# Side-chain edits in a minibinder against a Bacillota cold shock domain-containing protein

Target, a cold shock domain-containing protein from Bacillota (possibly a single domain of it): MQGQVKWFSSEKGYGFISCEEVENDIYVHFSDIQMKGYRTLEENDFVEFEYDEEMKKAVNVLKVSAPENTEEFNDAE

Starting design, a 77-residue minibinder: SEEEEIYEFLGVKPDTLPIAIVLAARDMVRDFKEDPEGSEEYRREYRRIGRLILRMLKKRGKEELARKMREIIRELQ

The predicted pose of the binder on its target:
């Protein structure tokens, strides 16, 4: 399941992911982020995750590239 | 209002689902308990906010979440 980080607070250790498949923002805690040494997210990051329907939270969260081939195409013009 | 105080303390939006509020509170308490420098003043503040959350949950008829929130508050004893 893919989504985009709405916001994440490294100070509080949690944030929320938006996803088309779920109408409400999805909770994510830093301990559920699958990254070595750098367990934080930034606003607008693209993530792959599993949705725990019982707890209404994201688990096994991975930062990924934009799924629509969004290039690092800073419009030089 | 008491709900606005909850939202400001957790850093969440007013449209945050009750279960997400409880998850944020649970994780803040767990992170606080793992902090060897946790202060009694912070413990009292977490307990105070936790009781506001519990009141909100009861007012909204969220009985299962209220039970979970009560357990979280008890861990601050």
């Amino acid at each position: 399941m893919q989504g985009q980080v709405k916001w994440f607070s490294s100070e509080k250790g949690y944030g929320f992911i938006s996803c088309e498949e779920v109408e409400n923002d999805i909770y994510v805690h830093f301990s559920d982020i699958q990254m070595k040494g750098y367990r934080t997210l930034e606003e607008n990051d693209f993530v792959e995750f599993e949705y725990d329907e019982e707890m209404k939270k994201a688990v096994n969260v991975l930062k990924v590239s934009a799924p629509e081939n969004t290039e690092e195409f800073n419009d030089a013009e | 209002s008491e709900e606005e105080e909850i939202y400001e303390f957790l850093g969440v939006k007013p449209d945050t689902l009750p279960i997400a509020i409880v998850l944020a509170a649970r994780d803040m308490v767990r992170d606080f308990k793992e902090d060897p420098e946790g202060s009694e003043e912070y413990r009292r503040e977490y307990r105070r906010i936790g009781r506001l959350i519990l009141r909100m949950l009861k007012k909204r008829g969220k009985e299962e979440l209220a039970r979970k929130m009560r357990e979280i508050i008890r861990e601050l004893q």

The site on the target combines the aromatic strand residues Trp7, Tyr14, Phe16, Tyr27 and His29 with several lysines and the loop residues Asn24 and Met55. The binder meets it mainly with helix 2, assisted by the end of helix 1 and the connecting loop. All structures and outcomes here are computed, and none comes from an experiment. Each candidate is compared with the working design, the best one up to that point.

## 1. L23Q

Predicted binding is reduced by L23Q. The binder's Leu23, on helix 2, lies against the target's Tyr27 and Met55, whereas the glutamine candidate has no reliable bound pose. A polar amide is probably a poor partner for the aromatic ring and methionine side chain that make up this patch. Leucine stays.

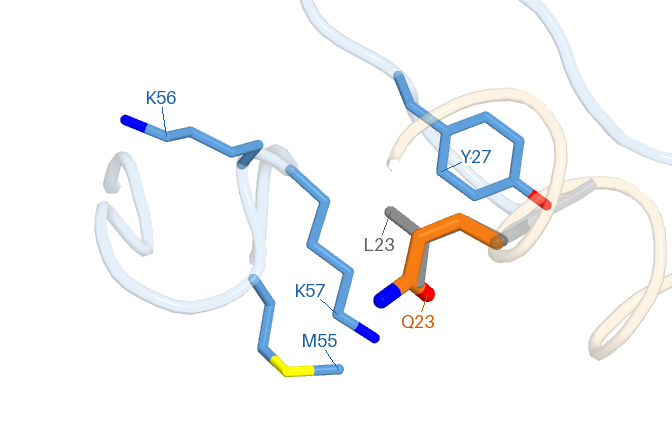
L23Q near the target's Tyr27, Met55, Lys56 and Lys57, with the old side chain gray, the new one orange and target residues blue. Each close-up shows one of several predicted models, with close polar atoms joined by dashes; the text goes by what most predictions agree on, which may be fewer bonds.

## 2. L10F

L10F is predicted to impair binding. Leu10, in the binder's helix 1, hydrogen-bonds through its backbone to the target's Tyr14, and with phenylalanine the binder cannot be placed with confidence. Either residue could make a backbone bond, so this contact does not explain the loss, and the edit is dropped.

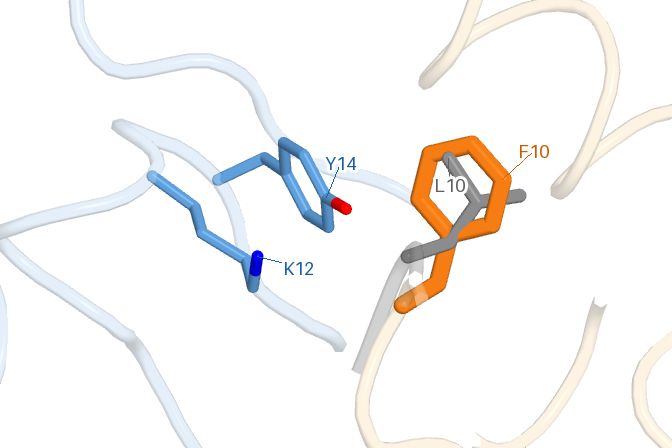
L10F laid onto the earlier design's pose, with the target's Lys12 and Tyr14.

## 3. A20H

With A20H, predicted affinity rises sharply. The binder's Ala20, on helix 2, touches only the target's Phe16. Histidine keeps that contact, extends to Tyr27 and Lys56, and hydrogen-bonds to the backbone of Lys56. Its ring appears to fill space that alanine leaves empty while bringing a polar nitrogen to the target's main chain.

The binder's loop contacts change too: Leu17 now reaches the target's Lys56, while Val12 and Thr16 lose touch with Phe16. This candidate becomes the working design.

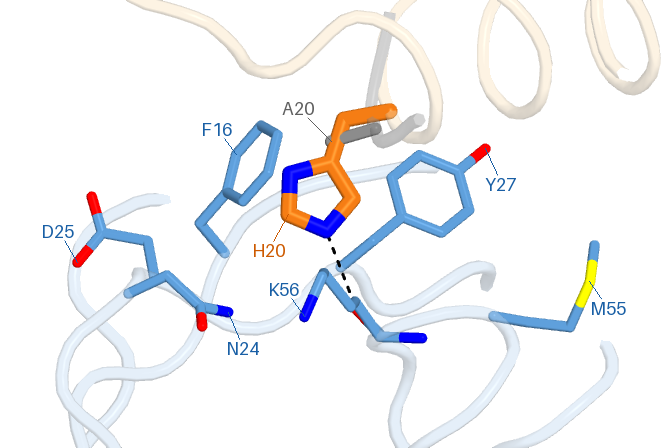
A20H among the target's Phe16, Asn24, Asp25, Tyr27, Met55 and Lys56.

## 4. D27E

D27E greatly reduces predicted binding. Asp27, on the binder's helix 2, hydrogen-bonds to the target's Tyr27 and rests against His29. Glutamate still touches His29 but bonds to it in place of Tyr27. The binder's Met28 also loses the target's Tyr14, and relief of a like-charge approach between binder Arg26 and target Lys57 does not compensate. Since the edit conserves charge, the extra methylene probably carries the carboxylate out of position. Aspartate is retained.

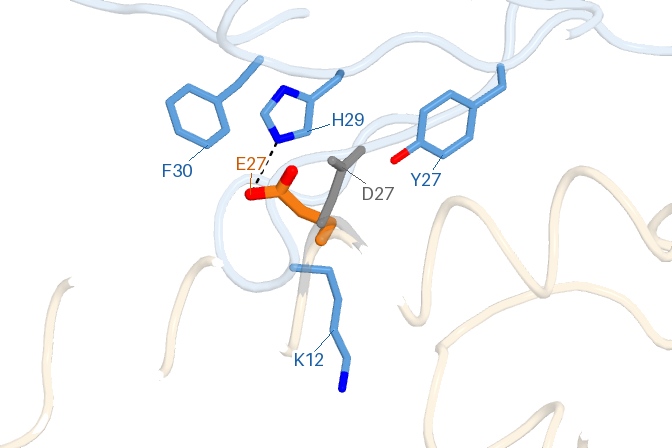
D27E beside the target's Lys12, Tyr27, His29 and Phe30.

## 5. D27L

Predicted affinity falls steeply with D27L. Leucine branches at the same point as the binder's Asp27 but has no oxygen with which to bond to the target's Tyr27, and no dependable complex emerges. Nonpolar contact seems unable to replace that bond, even among aromatic neighbours. The working design is unchanged.

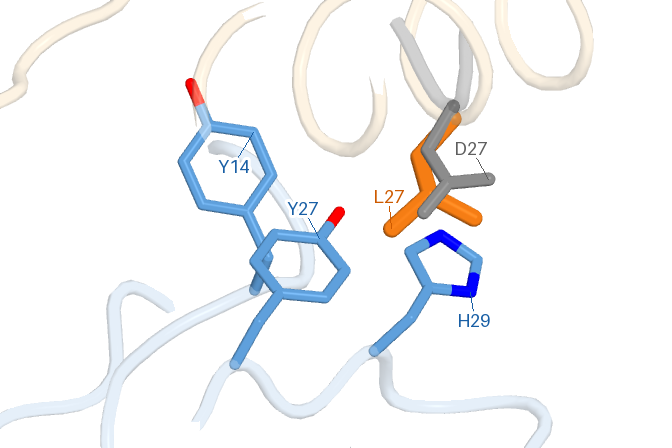
D27L laid onto the earlier design's pose, with the target's Tyr14, Tyr27 and His29.

## 6. A24W

A24W is predicted to impair binding severely. The binder's Ala24 sits on helix 2 against the target's Tyr14, and tryptophan leaves the binder's placement uncertain. Where a methyl group already reaches the target, there is probably too little room for an indole ring. Alanine is kept.

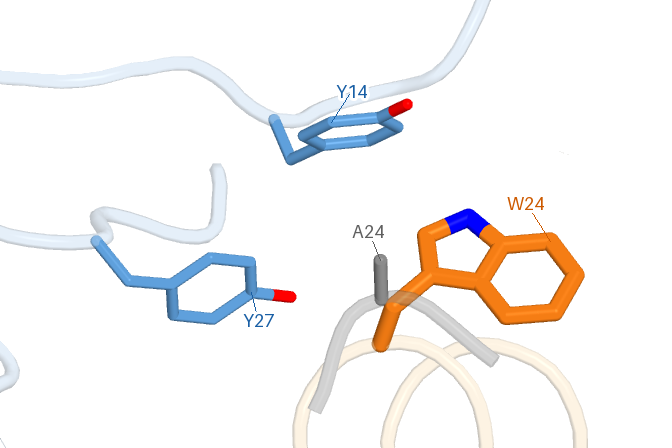
A24W next to the target's Tyr14 and Tyr27.

## 7. H20F

Predicted binding is much reduced by H20F. The binder's His20 touches the target's Phe16, Tyr27 and Lys56, but the phenylalanine candidate finds no convincing pose. Its ring is somewhat larger and has no nitrogen to bond to the Lys56 backbone, which suggests that aromatic character alone is insufficient here. Histidine remains.

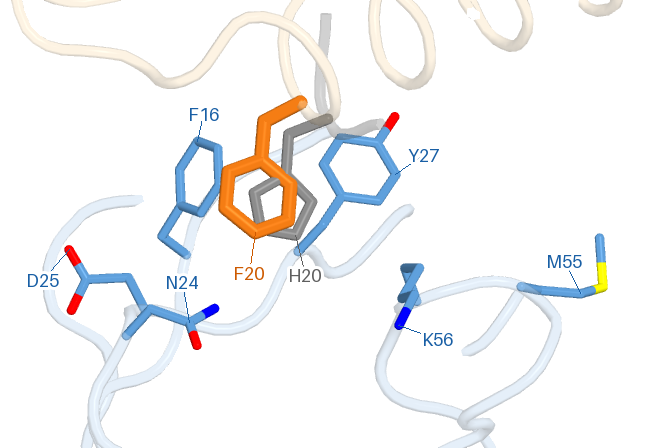
H20F among the target's Phe16, Asn24, Asp25, Tyr27, Met55 and Lys56.

## 8. A24F

A24F brings a large fall in predicted affinity. The close fit of the binder's Ala24 against the target's Tyr14 gives way to an uncertain binding mode. Phenylalanine could in principle stack with tyrosine, but like tryptophan it probably holds helix 2 away from the surface. The edit is discarded.

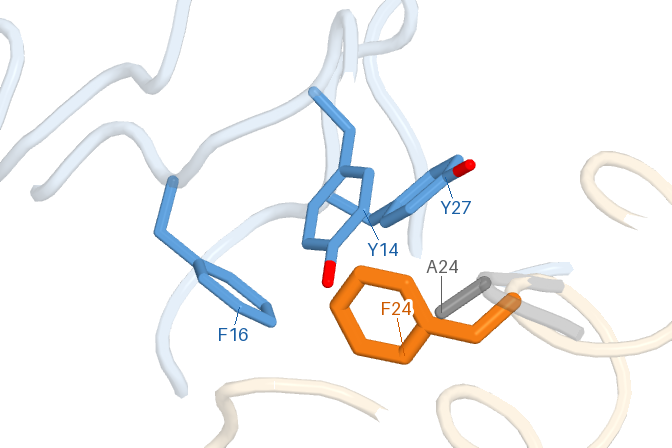
A24F with the target's Tyr14, Phe16 and Tyr27.

## 9. L23F

L23F strongly impairs predicted binding. In the working design, the binder's Leu23 touches the target's Tyr27, Met55 and Lys57. Phenylalanine keeps all three partners and shows a backbone hydrogen bond to Tyr27, while the binder's Ile19 loses contact with the target's Lys56.

These changes only partly account for so large a drop. Together with the glutamine result, they suggest that the patch selects for leucine's shape as well as its nonpolar character. Leu23 is retained.

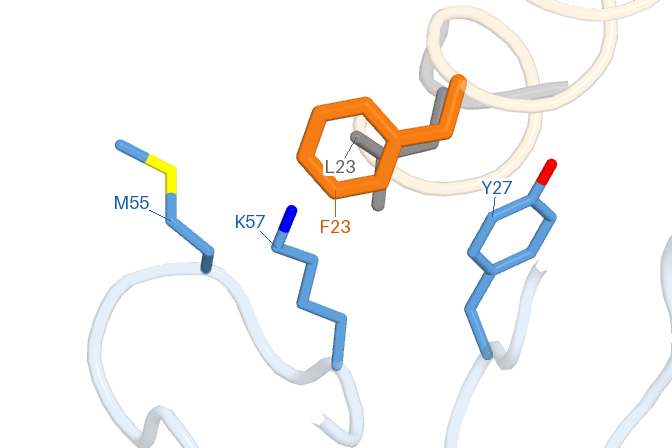
L23F against the target's Tyr27, Met55 and Lys57.

## 10. F9G

Predicted binding is essentially unchanged by F9G. Phe9, in the binder's helix 1, engages the target's Lys12 through a backbone hydrogen bond, and glycine makes the same bond. The ring therefore seems to contribute little to the interface. With no clear gain, the working design keeps Phe9.

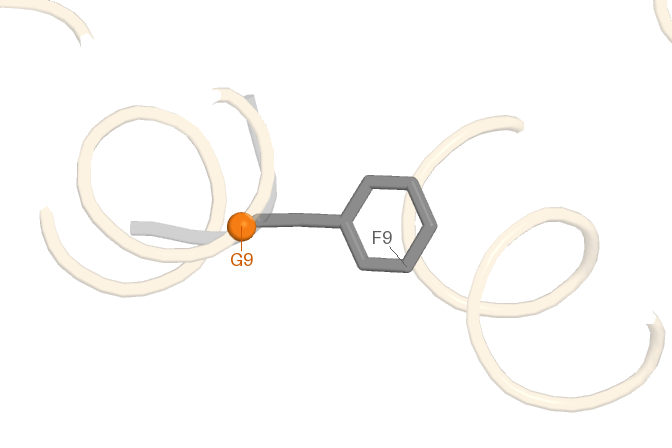
F9G, with no target residue close enough to be drawn.

## 11. M28R

With M28R, predicted affinity drops markedly. The binder's Met28, on helix 2, lies against the target's Tyr14, and the arginine candidate does not settle into a trustworthy pose. A charged group may fit the ring less well than methionine's nonpolar chain, and the target's nearby Lys12 could repel it. Methionine stays.

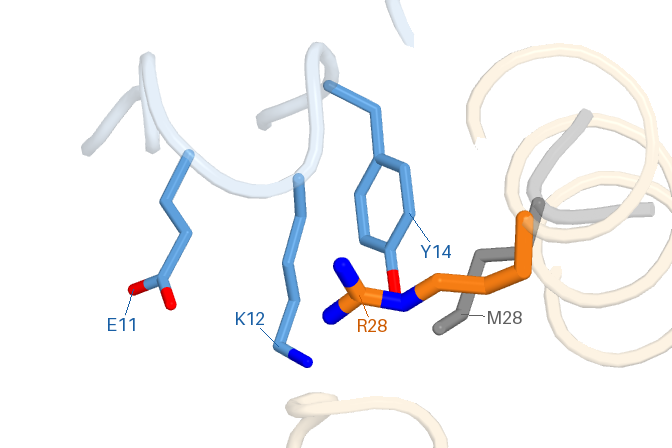
M28R laid onto the earlier design's pose, with the target's Glu11, Lys12 and Tyr14.

## 12. H20R

H20R is predicted to weaken binding substantially. Arginine can donate hydrogen bonds, yet it yields no well-defined complex to match the one in which the binder's His20 joins the target's Phe16, Tyr27 and Lys56. It is probably too long for this space, and it brings positive charge toward the target's Lys56 and Lys57. The edit is not adopted.

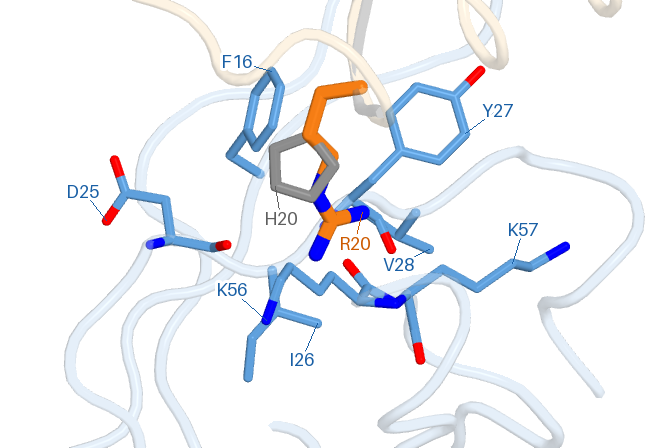
H20R laid onto the earlier design's pose, with target residues including Phe16, Tyr27, Lys56 and Lys57.

## 13. D27Q

Predicted binding is heavily reduced by D27Q. The binder's Asp27 bonds to the target's Tyr27 beside His29, whereas glutamine leaves the docking in doubt. Glutamine is polar but has glutamate's extra length and no charge, so the result again points to a need for a short carboxylate. Asp27 remains.

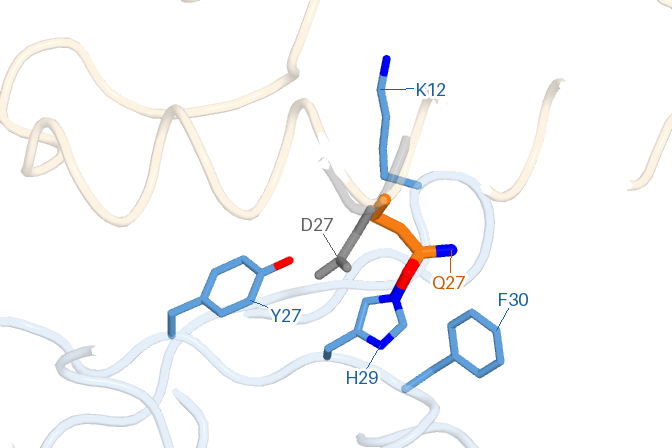
D27Q beside the target's Lys12, Tyr27, His29 and Phe30.

## 14. L17A

L17A lowers predicted affinity by a wide margin. From the binder's loop, Leu17 reaches the target's Asn24 and Lys56, but alanine makes no persistent contact with the target. The binder's Val12 regains the target's Phe16 without making up the loss. Leucine probably secures this edge of the interface by covering the nonpolar parts of polar side chains, and it is kept.

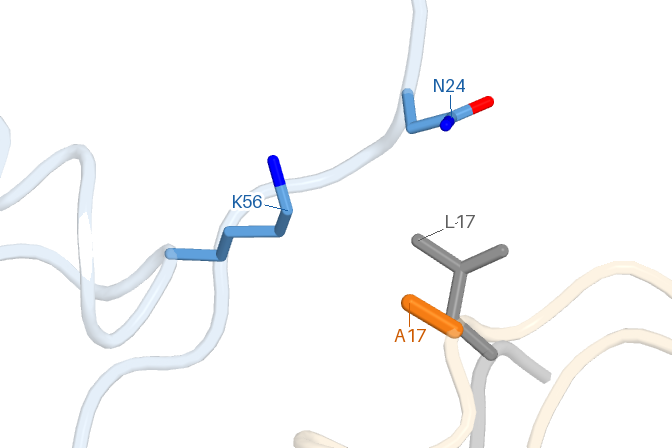
L17A near the target's Asn24 and Lys56.

## 15. D27Y

D27Y is predicted to impair binding greatly. Replacing the binder's Asp27 removes the carboxylate that bonds to the target's Tyr27, and no credible bound arrangement results. The new hydroxyl sits at the far end of a bulky ring, probably too distant to take over the role. The working design again keeps aspartate.

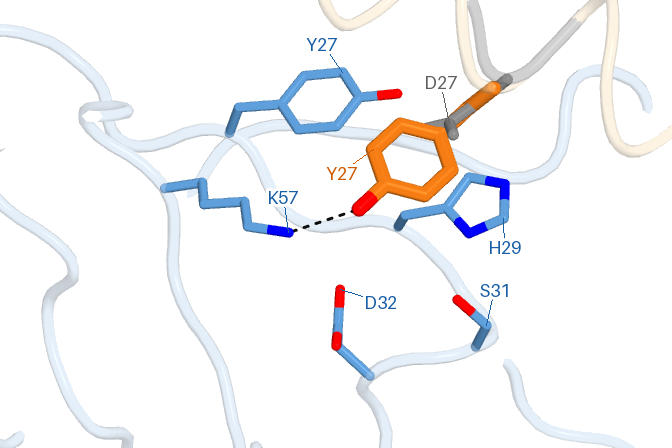
D27Y with the target's Tyr27, His29, Ser31, Asp32 and Lys57.

## 16. A25I

Predicted binding is improved by A25I. Neither alanine nor isoleucine at this position on the binder's helix 2 touches the target consistently, so the contacts do not explain the gain. The larger nonpolar side chain may improve packing within the binder and steady the helix, although this is conjecture. The candidate, which also carries His20, becomes the working design.

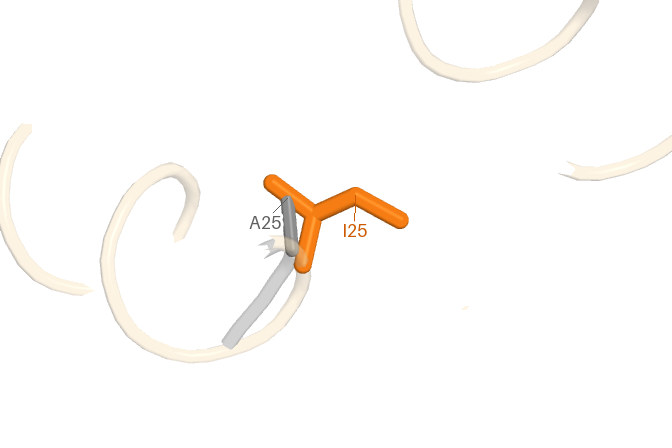
A25I, with no target residue near enough to be shown.

## 17. H20V

Predicted affinity falls sharply with H20V. Valine preserves the contacts of the binder's His20 with the target's Phe16 and Tyr27, but loses both the packing against Lys56 and the bond to its backbone. In the binder's loop, Val12 trades the target's Trp7 for Phe16, and Leu17 loses Asn24.

As with alanine, touching the aromatic surface without engaging Lys56 appears to be insufficient. Histidine is retained.

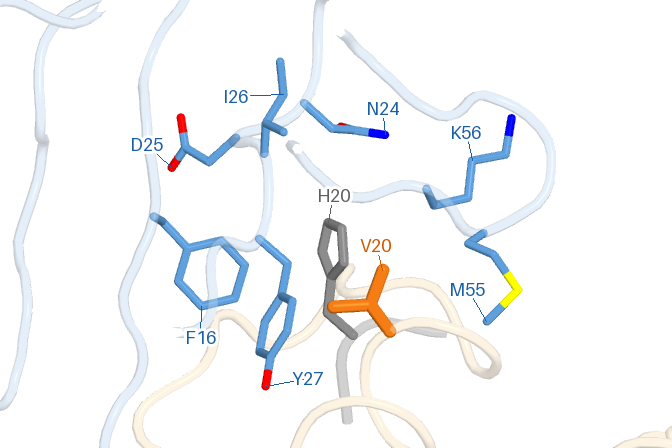
H20V among target residues including Phe16, Asn24, Tyr27, Met55 and Lys56.

## Final design

The best design overall carries A20H+A25I. Its predicted binding is greatly improved over the start, and its interface is modelled with confidence.

Final sequence: SEEEEIYEFLGVKPDTLPIHIVLAIRDMVRDFKEDPEGSEEYRREYRRIGRLILRMLKKRGKEELARKMREIIRELQ

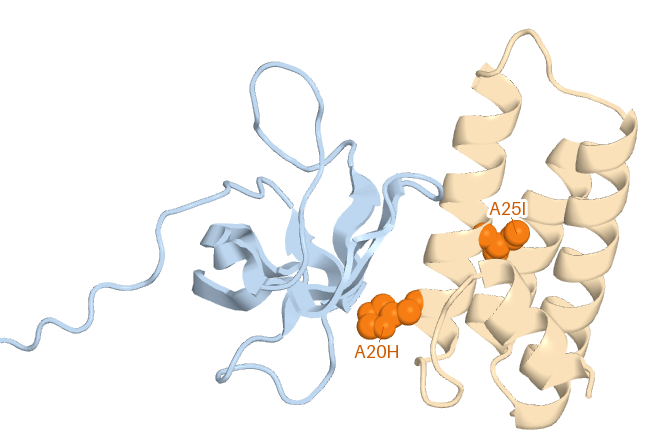
The final complex, with the target pale blue, the binder pale orange and the side chains changed by A20H+A25I as orange spheres.

## What the target wants from a binder

The predictions favor a helix fitted closely to the target's aromatic strands, with polar groups at precise positions. Binder position 20 is best served by histidine, which packs against the target's Phe16, Tyr27 and Lys56 and bonds to the Lys56 backbone. Alanine, valine, phenylalanine and arginine all fare far worse. Position 27 favors aspartate, bonded to the target's Tyr27, over longer, neutral or aromatic replacements.

Around these, the predictions favor nonpolar side chains of matching size on the binder: Leu17 against the target's Asn24 and Lys56, Leu23 against Tyr27 and Met55, and Ala24 and Met28 against Tyr14. The binder's Val12, Ile19 and Asp31 also contact the target but are untested. Helix 1 contributes backbone bonds, with the ring at position 9 dispensable and leucine preferred to phenylalanine at position 10. Isoleucine is favored over alanine at position 25, despite having no direct contact.

The changes to avoid, according to the predictions, are added rings at binder positions 10, 23 and 24, glutamine at 23, arginine at 20 or 28, shortening of Leu17, and any loss of the hydrogen bonds made by His20 and Asp27.